# A nanobody at the helix and strand of an EthD family reductase

The starting design is a 119-residue nanobody (VHH) that sits across a helix and a neighboring strand of its target, an EthD family reductase from Pseudomonadota.

Target sequence: MIRITGTYVWREGARFDHETYEREHMALTRELLTPLGLTRLEAERFLHPKGPRAGEPVAATNAYFASLEQAQAALAQAGAQLAAHVAQYTDLQPQLRLSQLTSIA

Starting design: EVQLVESGGGLVQPGGSLTLSCAASGSIFIILVMAWYRQAPGKKRELVAGIGNTGSARYMDSVKGRFTISRDNAKNSVYLQMNSLRAEDTAVYYCAAWILRNGWLDFYWGQGTLVTVSS

Structure prediction before any mutation:
């Protein structure tokens, strides 16, 4: 199993609209990636009772695929469009990671 | 830092051919996906063709059978062979790459190369 994770890290003076991210960006992501082999999609909201400090994560997207080939197709076909949509909810840039998962339990 | 440099654009008559080239430079670990996009005046940028690191290629419907994407991993380069060109293929063509480096994934644009198809 392959996972792509995009993590948004807080910066002094940043804006992050969690409602638009969780509703509109996640809906667009599901729409574009489901035909390309998306098997699971998660939006994380990191809890900061007194607000985030610079360098702390505020949100992350986790997208799951059965294979590297499917993840490559998703990036090629939809990656640029999804990246362009980020400006609708934040002026942060997500830090992206790609990993292979082994299910243990 | 990675830089993508396109070349090969120009003026060509309908029915003609062009080959676009894009070379990636800088400290590169793995180029996972290379792609060509295009943007015509007043239009949104659209994917033309993409190719994975194993050579698996995908094309937009309007260019299937006319355009061929290929890559040379030893030269960190991608090519777009454009045949049977039409006026509607006129656009600025952009190279793009998804690059994997120790689990980190980054996306890069080239600066673009103009293709004009006209009599």
């Amino acid at each position: 199993m392959i996972r792509i994770t995009g993590t948004y890290v807080w910066r002094e003076g940043a804006r992050f609209d969690h409602e638009t991210y969780e509703r509109e960006h996640m809906a667009l992501t599901r729409e574009l990636l489901t035909p390309l082999g998306l098997t699971r999609l998660e939006a994380e909201r990191f809890l900061h009772p007194k607000g985030p400090r610079a360098g702390e994560p505020v949100a992350a997207t986790n997208a799951y695929f059965a294979s590297l080939e499917q993840a490559q197709a998703a990036l090629a076909q939809a990656g640029a469009q999804l990246a362009a949509h980020v400006a609708q909810y934040t002026d942060l840039q997500p830090q992206l990671r790609l990993s292979q998962l082994t299910s243990i339990a | 830092e990675v830089q993508l440099v396109e070349s090969g654009g120009g003026l060509v008559q309908p029915g003609g051919s062009l080959t676009l080239s894009c070379a990636a430079s800088g400290s590169i670990f793995i180029i996972l996906v290379m792609a060509w996009y295009r943007q015509a005046p007043g239009k949104k940028r659209e994917l033309v063709a993409g190719i994975g690191n194993t050579g698996s290629a995908r094309y937009m419907d309007s260019v299937k059978g006319r355009f061929t994407i290929s890559r040379d991993n030893a030269k960190n380069s991608v090519y777009l062979q454009m045949n049977s060109l039409r006026a509607e293929d006129t656009a600025v063509y952009y190279c793009a790459a998804w690059i994997l480096r120790n689990g980190w994934l980054d996306f890069y644009w080239g600066q673009g190369t103009l293709v004009t198809v006209s009599s």

Residues are numbered sequentially along each chain, not by an antibody scheme. The structures and the effect of every mutation are inferred from computer predictions, not measured.

Along the helix, the binder's CDR1 residues L32 and V33 rest against target Q72. In CDR2, N53 and S56 hydrogen-bond to target Q72 and E69, while R58 lies on target A73. Farther along, framework residues Y37 and W109 join F107 of CDR3 around target A80.

CDR3 also reaches the strand. Its W98 spans target L75, G79 and L96 and hydrogen-bonds to the backbone of target L75. The backbones of binder G103 and L105 pair with those of target L98 and L96.

## The CDR loops across the helix and strand

Problem: In step 1, what does N53Y+L105V+F107D do to the starting design?

Solution: The calculation disfavors it. In CDR2, Y53 loses the hydrogen bond to target Q72. In CDR3, V105 keeps its backbone bond but trades packing on target L75 and L96 for target L98, and D107 lets go of target A80. Binder W98 also loses its hydrogen bond. A charged aspartate is plausibly a poor partner for alanine's methyl group, though any of the three mutations could contribute.

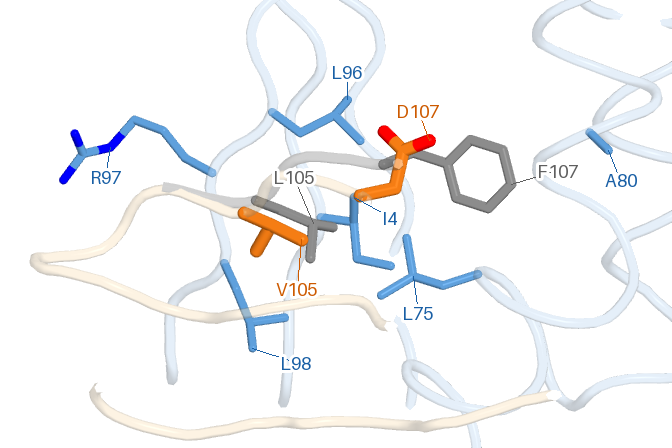
Binder mutations L105V+F107D are shown near target L75, A80, L96 and L98, with old side chains gray, new ones orange and target residues blue. Dashes in these pictures mark polar contacts in a single prediction; the description keeps to bonds found in a majority of the models.

Problem: How does step 2, L105F+F107L in CDR3, fare?

Solution: It comes out about level, so the starting design stays. F105 retains leucine's contacts and adds target I4, R97 and L98, while L107 covers target A80 as phenylalanine does. The wider reach along the strand brings the pair no net gain.

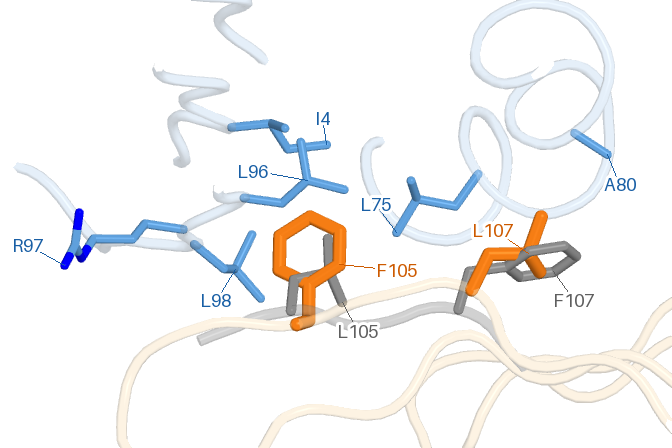
Binder mutations L105F+F107L appear with target I4, L75, A80 and L96 to L98.

Problem: What comes of G52A+N53Y+F107Y in step 3?

Solution: This set is disfavored. The new methyl group of binder A52 meets target Q72, and Y107 stays against target A80, but Y53 only grazes target Q72 where asparagine makes a hydrogen bond. Losing that polar link, as in step 1, is a possible cause, although N53Y is not tested alone.

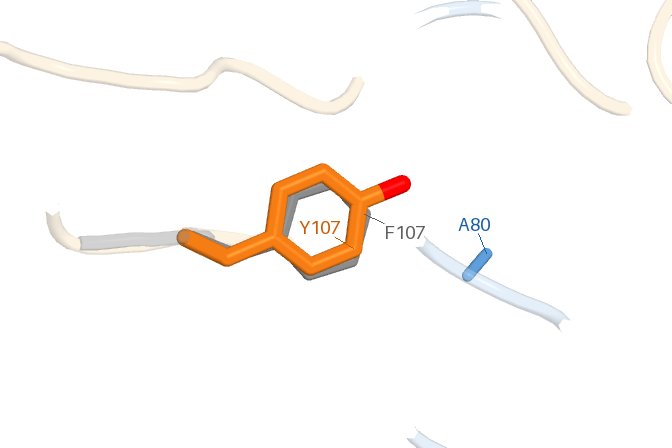
Binder mutation F107Y is shown beside target A80.

Problem: Step 4 alters CDR1 and CDR2 with L32M+S56Y+R58L. What is the result?

Solution: The calculation favors the starting design over it. M32 stretches to target L68 and L98, with a backbone hydrogen bond to target Q72 in place of packing, and L58 touches target Q77 as well as A73. Y56 merely leans on target E69, where serine donates a hydrogen bond. A carboxylate may be better served by that bond than by a ring, but the three effects cannot be separated.

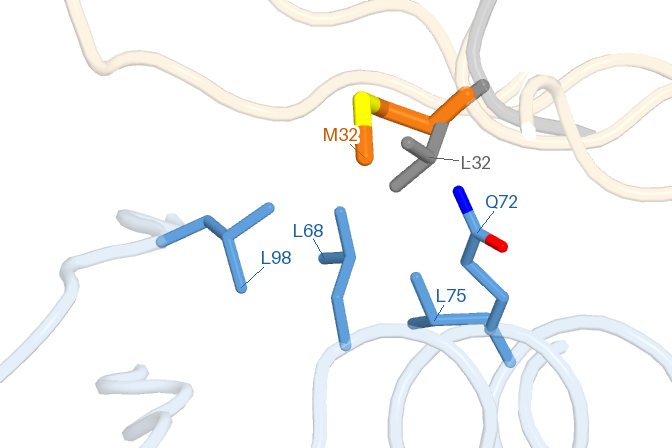
Binder mutation L32M is drawn among target L68, Q72, L75 and L98.

Problem: What happens with L32W+V33S+W104F in step 5?

Solution: It is strongly disfavored. The prediction no longer places the nanobody reliably, so no new contacts can be read. Beforehand, L32 and V33 cover target Q72, V33 also meets target A76, and W104 lies on target Q95 and R97. Changing size and polarity against the helix while shrinking a ring on the strand may disturb both footholds.

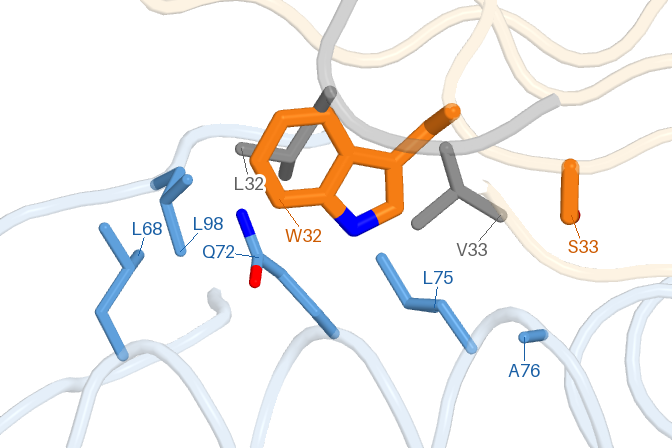
Binder mutations L32W+V33S are shown with target L68, Q72, L75, A76 and L98.

## CDR3 and the end of CDR2

Problem: In step 6, what does F107L do by itself?

Solution: The calculation favors it, and it is carried forward in the best design so far. Both side chains pack against target A80, so the contacts do not explain the gain; the smaller leucine may simply fit more easily. The result also suggests that L105F cancels this benefit in step 2.

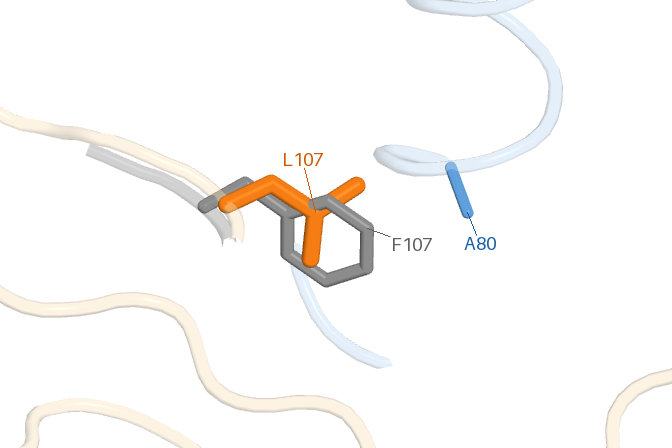
Binder mutation F107L appears next to target A80.

Problem: With L107 in place, how does R58Y compare in step 7?

Solution: The calculation has no clear preference, and the mutation is not kept. At the end of CDR2, arginine touches target A73, whereas tyrosine spreads across target A73, A76 and Q77. A flat ring can cover small helix side chains well, but here that alone is not enough.

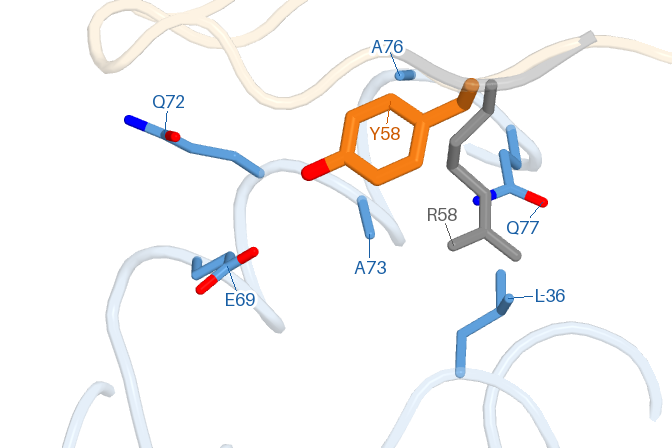
Binder mutation R58Y is drawn with target residues including A73, A76 and Q77.

Problem: Step 8 swaps one isomer for another with L105I. Does it matter?

Solution: Yes, it is disfavored. I105 preserves the packing on target L75 and L96 and the backbone bond, and even adds target L98. No lost contact accounts for the result. Isoleucine branches closer to the backbone, a shape that may sit less comfortably between helix and strand.

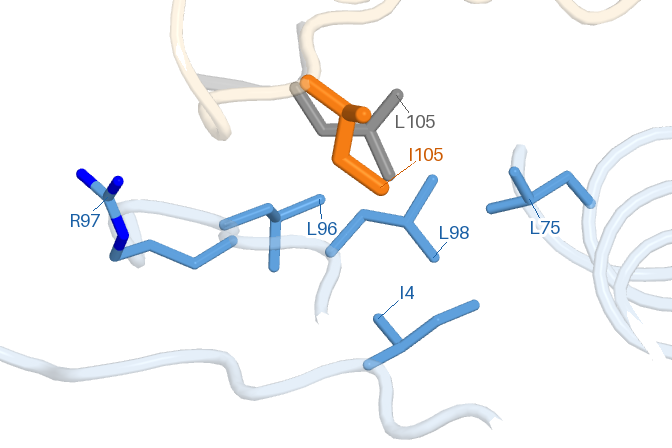
Binder mutation L105I is shown among target I4, L75 and L96 to L98.

## CDR1 and the base of CDR3

Problem: What is the effect of L32T in step 9?

Solution: The calculation strongly disfavors it. In the best design so far, this CDR1 leucine bridges target Q72 on the helix and target L98 on the strand. Threonine offers only a backbone hydrogen bond to target Q72, and binder L100 also loses touch with target L98. The short, polar side chain probably leaves a small hydrophobic cluster incomplete.

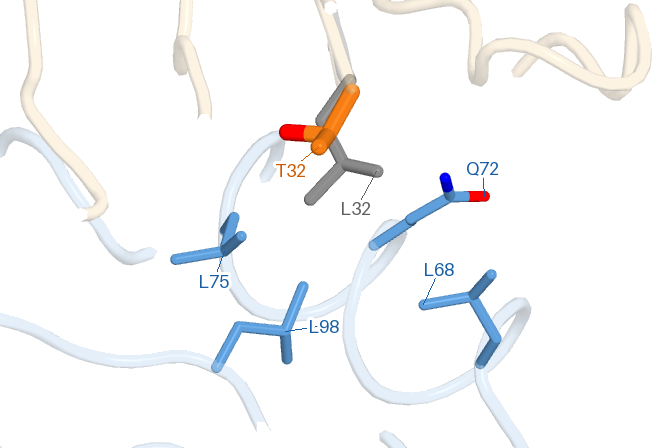
Binder mutation L32T appears with target L68, Q72, L75 and L98.

Problem: How does the design respond to L107K in step 10?

Solution: Lysine is disfavored by a wide margin. Where leucine rests on target A80, K107 only brushes target G79 and A80. Binder W98 and W109 lose their respective contacts with those residues too. This stretch of helix offers no side chain to pair with a charge, which likely explains its preference for leucine.

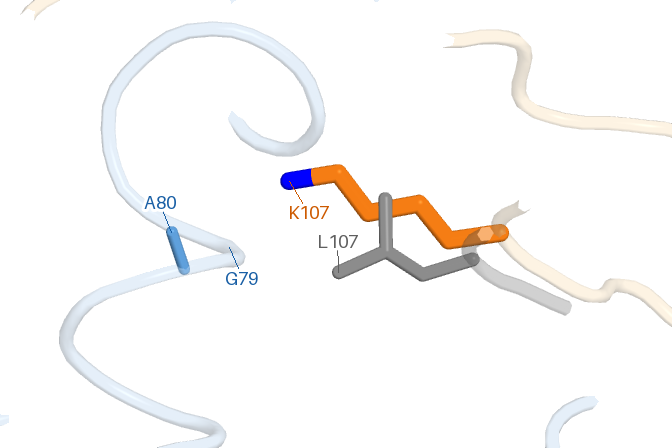
Binder mutation L107K is shown beside target G79 and A80.

Problem: Step 11 combines CDR1 and CDR3 mutations in L32W+W98I. What follows?

Solution: The pair is heavily disfavored. W32 adds target L68, A71 and L75 to leucine's contacts. I98, however, keeps only the packing on target L75, losing target G79 and L96, and has no ring NH to donate a hydrogen bond. Binder L105 also slips off target L75, and L107 off target A80. Binder W98 may organize this region, but L32W could share the blame.

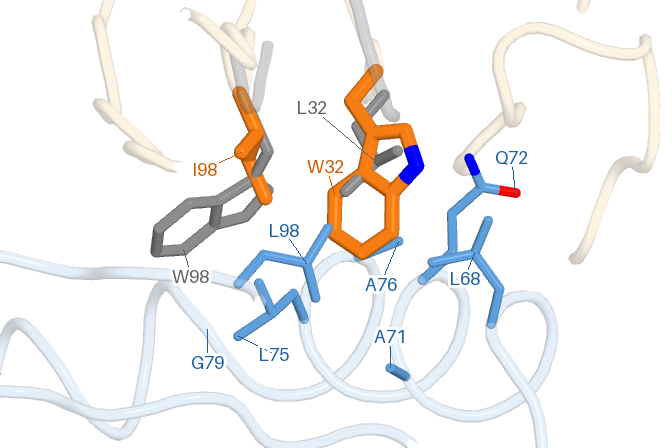
Binder mutations L32W+W98I are drawn with target residues including L68, A71, Q72, L75, G79 and L98.

Problem: What does L32Q do in step 12?

Solution: The calculation disfavors it. Q32 hydrogen-bonds to target Q72 through both backbone and side chain and still reaches target L98, yet binder L100 again loses that residue. The setback is milder than with threonine, suggesting that length helps here but that extra hydrogen bonds do not replace leucine's nonpolar fit.

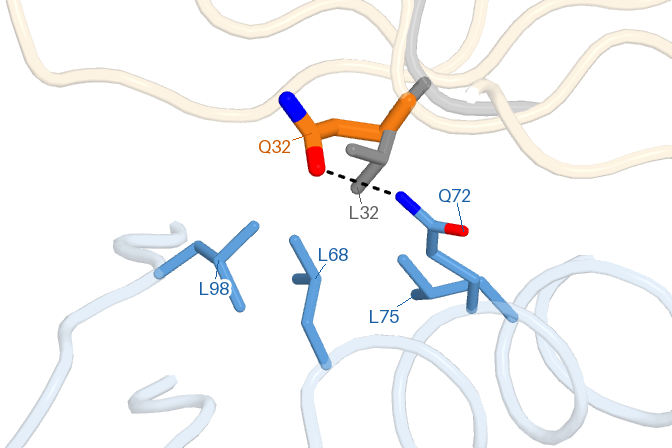
Binder mutation L32Q is shown among target L68, Q72, L75 and L98.

## CDR2 and the other loops

Problem: How does N53S+T54N+L107F perform in step 13?

Solution: It is disfavored relative to the best design so far. S53 maintains the hydrogen bond to target Q72, N54 only skims target E69 and Q72, and F107 stays on target A80. Framework Y37 loses a bond to the backbone of target A76. Undoing the favored mutation of step 6 is a likely cost, and it obscures the effect of the CDR2 changes.

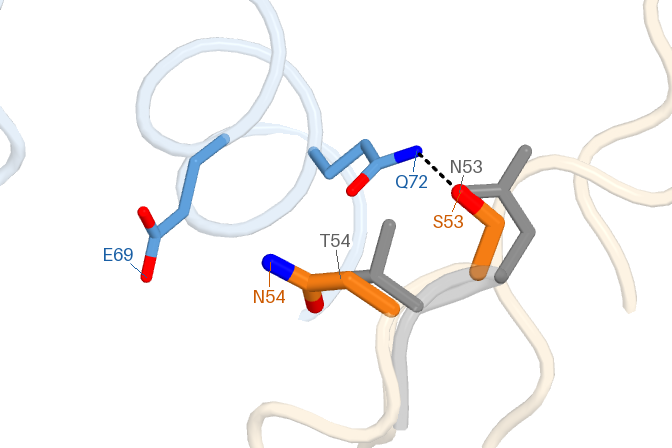
Binder mutations N53S+T54N appear beside target E69 and Q72.

Problem: What does the calculation make of N53S+R58Y in step 14?

Solution: It favors the pair, and both join L107 in the best design so far. S53 holds target Q72 through a backbone hydrogen bond as well as its side chain, and Y58 extends from target A73 to A76 and Q77, although binder Y37 loses its bond to target A76. Since R58Y alone is neutral, the compact serine appears to make the difference, either by itself or together with tyrosine.

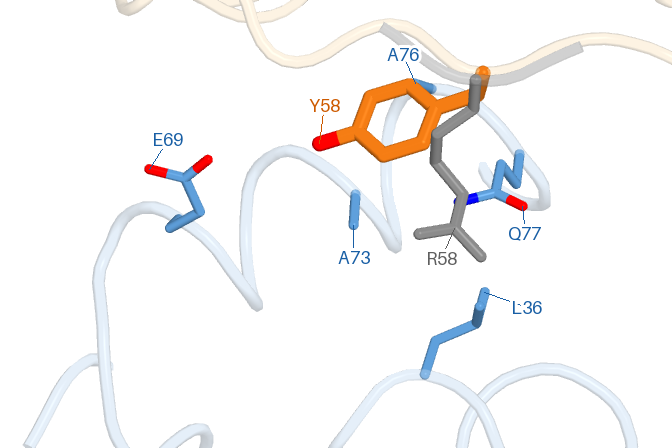
Binder mutation R58Y is shown with target residues including E69, A73, A76 and Q77.

Problem: Step 15 introduces T54S+I99V. What changes?

Solution: The calculation is essentially indifferent, and neither mutation is retained. S54 gives up threonine's glancing contact with target E69 and Q72, and CDR3 position 99 has no lasting contact as either residue. Binder Y37 regains its bond to target A76. Trimming such peripheral side chains seems to matter little.

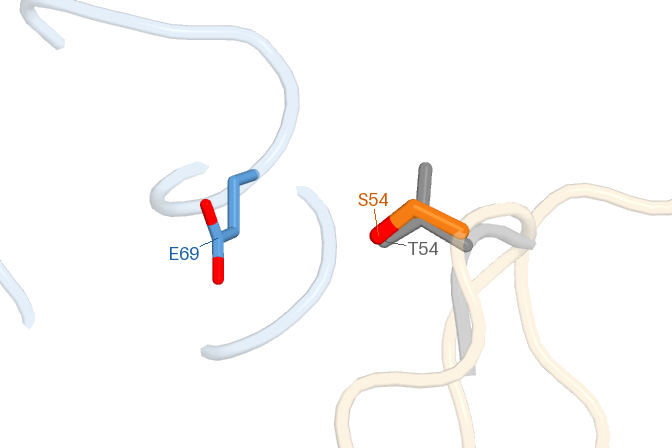
Binder mutation T54S is drawn near target E69.

Problem: Where does F29G+G52L+I99V lead in step 16?

Solution: It is favored, and all three mutations are carried forward. Glycine 52 hardly reaches the helix, whereas L52 packs against target Q72 and A73. Binder L32 and G103 gain backbone bonds to target Q72 and L98, and L105 reaches target I4. In exchange, S53 loses its backbone bond, Y58 leaves target A76, and W104 leaves target Q95. Filling space beside the helix is an appealing explanation, but positions 29 and 99, though not in steady contact, could act through loop shape.

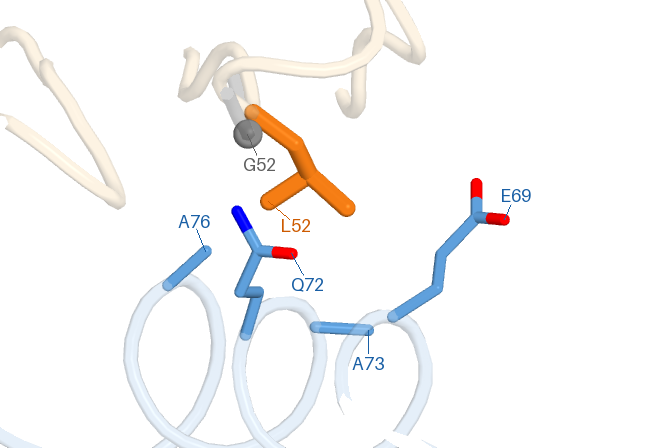
Binder mutation G52L appears with target E69, Q72, A73 and A76.

Problem: What results from T54Y+L105M in step 17?

Solution: The calculation disfavors this pair. In the best design so far, T54 both packs against and hydrogen-bonds to target E69; tyrosine abandons this for target L68. The more flexible M105 keeps its backbone bond but exchanges target I4 for L98. Either the lost polar contact or the altered fit at the strand could be responsible.

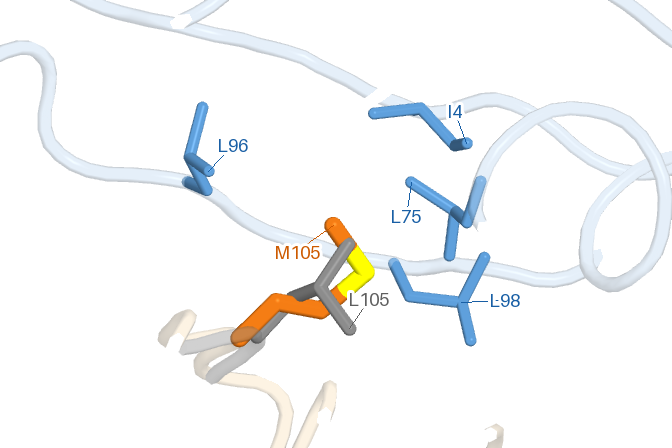
Binder mutation L105M is shown among target I4, L75, L96 and L98.

## The whole interface

The overall best design comes from step 16 and carries F29G+G52L+N53S+R58Y+I99V+F107L. The calculation strongly favors it over the start and predicts its interface with confidence.

Final design: EVQLVESGGGLVQPGGSLTLSCAASGSIGIILVMAWYRQAPGKKRELVAGILSTGSAYYMDSVKGRFTISRDNAKNSVYLQMNSLRAEDTAVYYCAAWVLRNGWLDLYWGQGTLVTVSS

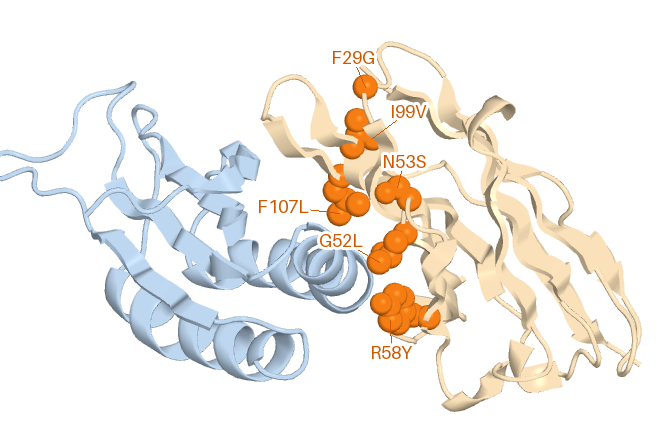
The whole final complex is shown with the target pale blue, the binder pale orange and the side chains that differ from the start as orange spheres.

The predictions favor a binder that holds helix and strand together with well-fitted nonpolar side chains. Binder W98 spans the two, G103 and L105 pair with the strand's backbone, and L100 and W104 cover target L98 and R97. Leucine is the preferred residue among those tried at binder positions 32, 105 and 107, the last joining Y37 and W109 around target A80.

In CDR2, the favored arrangement has small hydroxyl side chains at 53, 54 and 56 bonding to target Q72 and E69, with L52 and Y58 lying on the helix. The support for these residues comes from combinations, so their individual shares are less certain.

The predictions argue against polar residues at binder position 32, charge at 107 and branching near the backbone at 105. Combinations that remove W98, place tryptophan at 32 or put tyrosine at 53, 54 or 56 are also disfavored. On this target, they favor matching shape and polarity over simply touching more residues.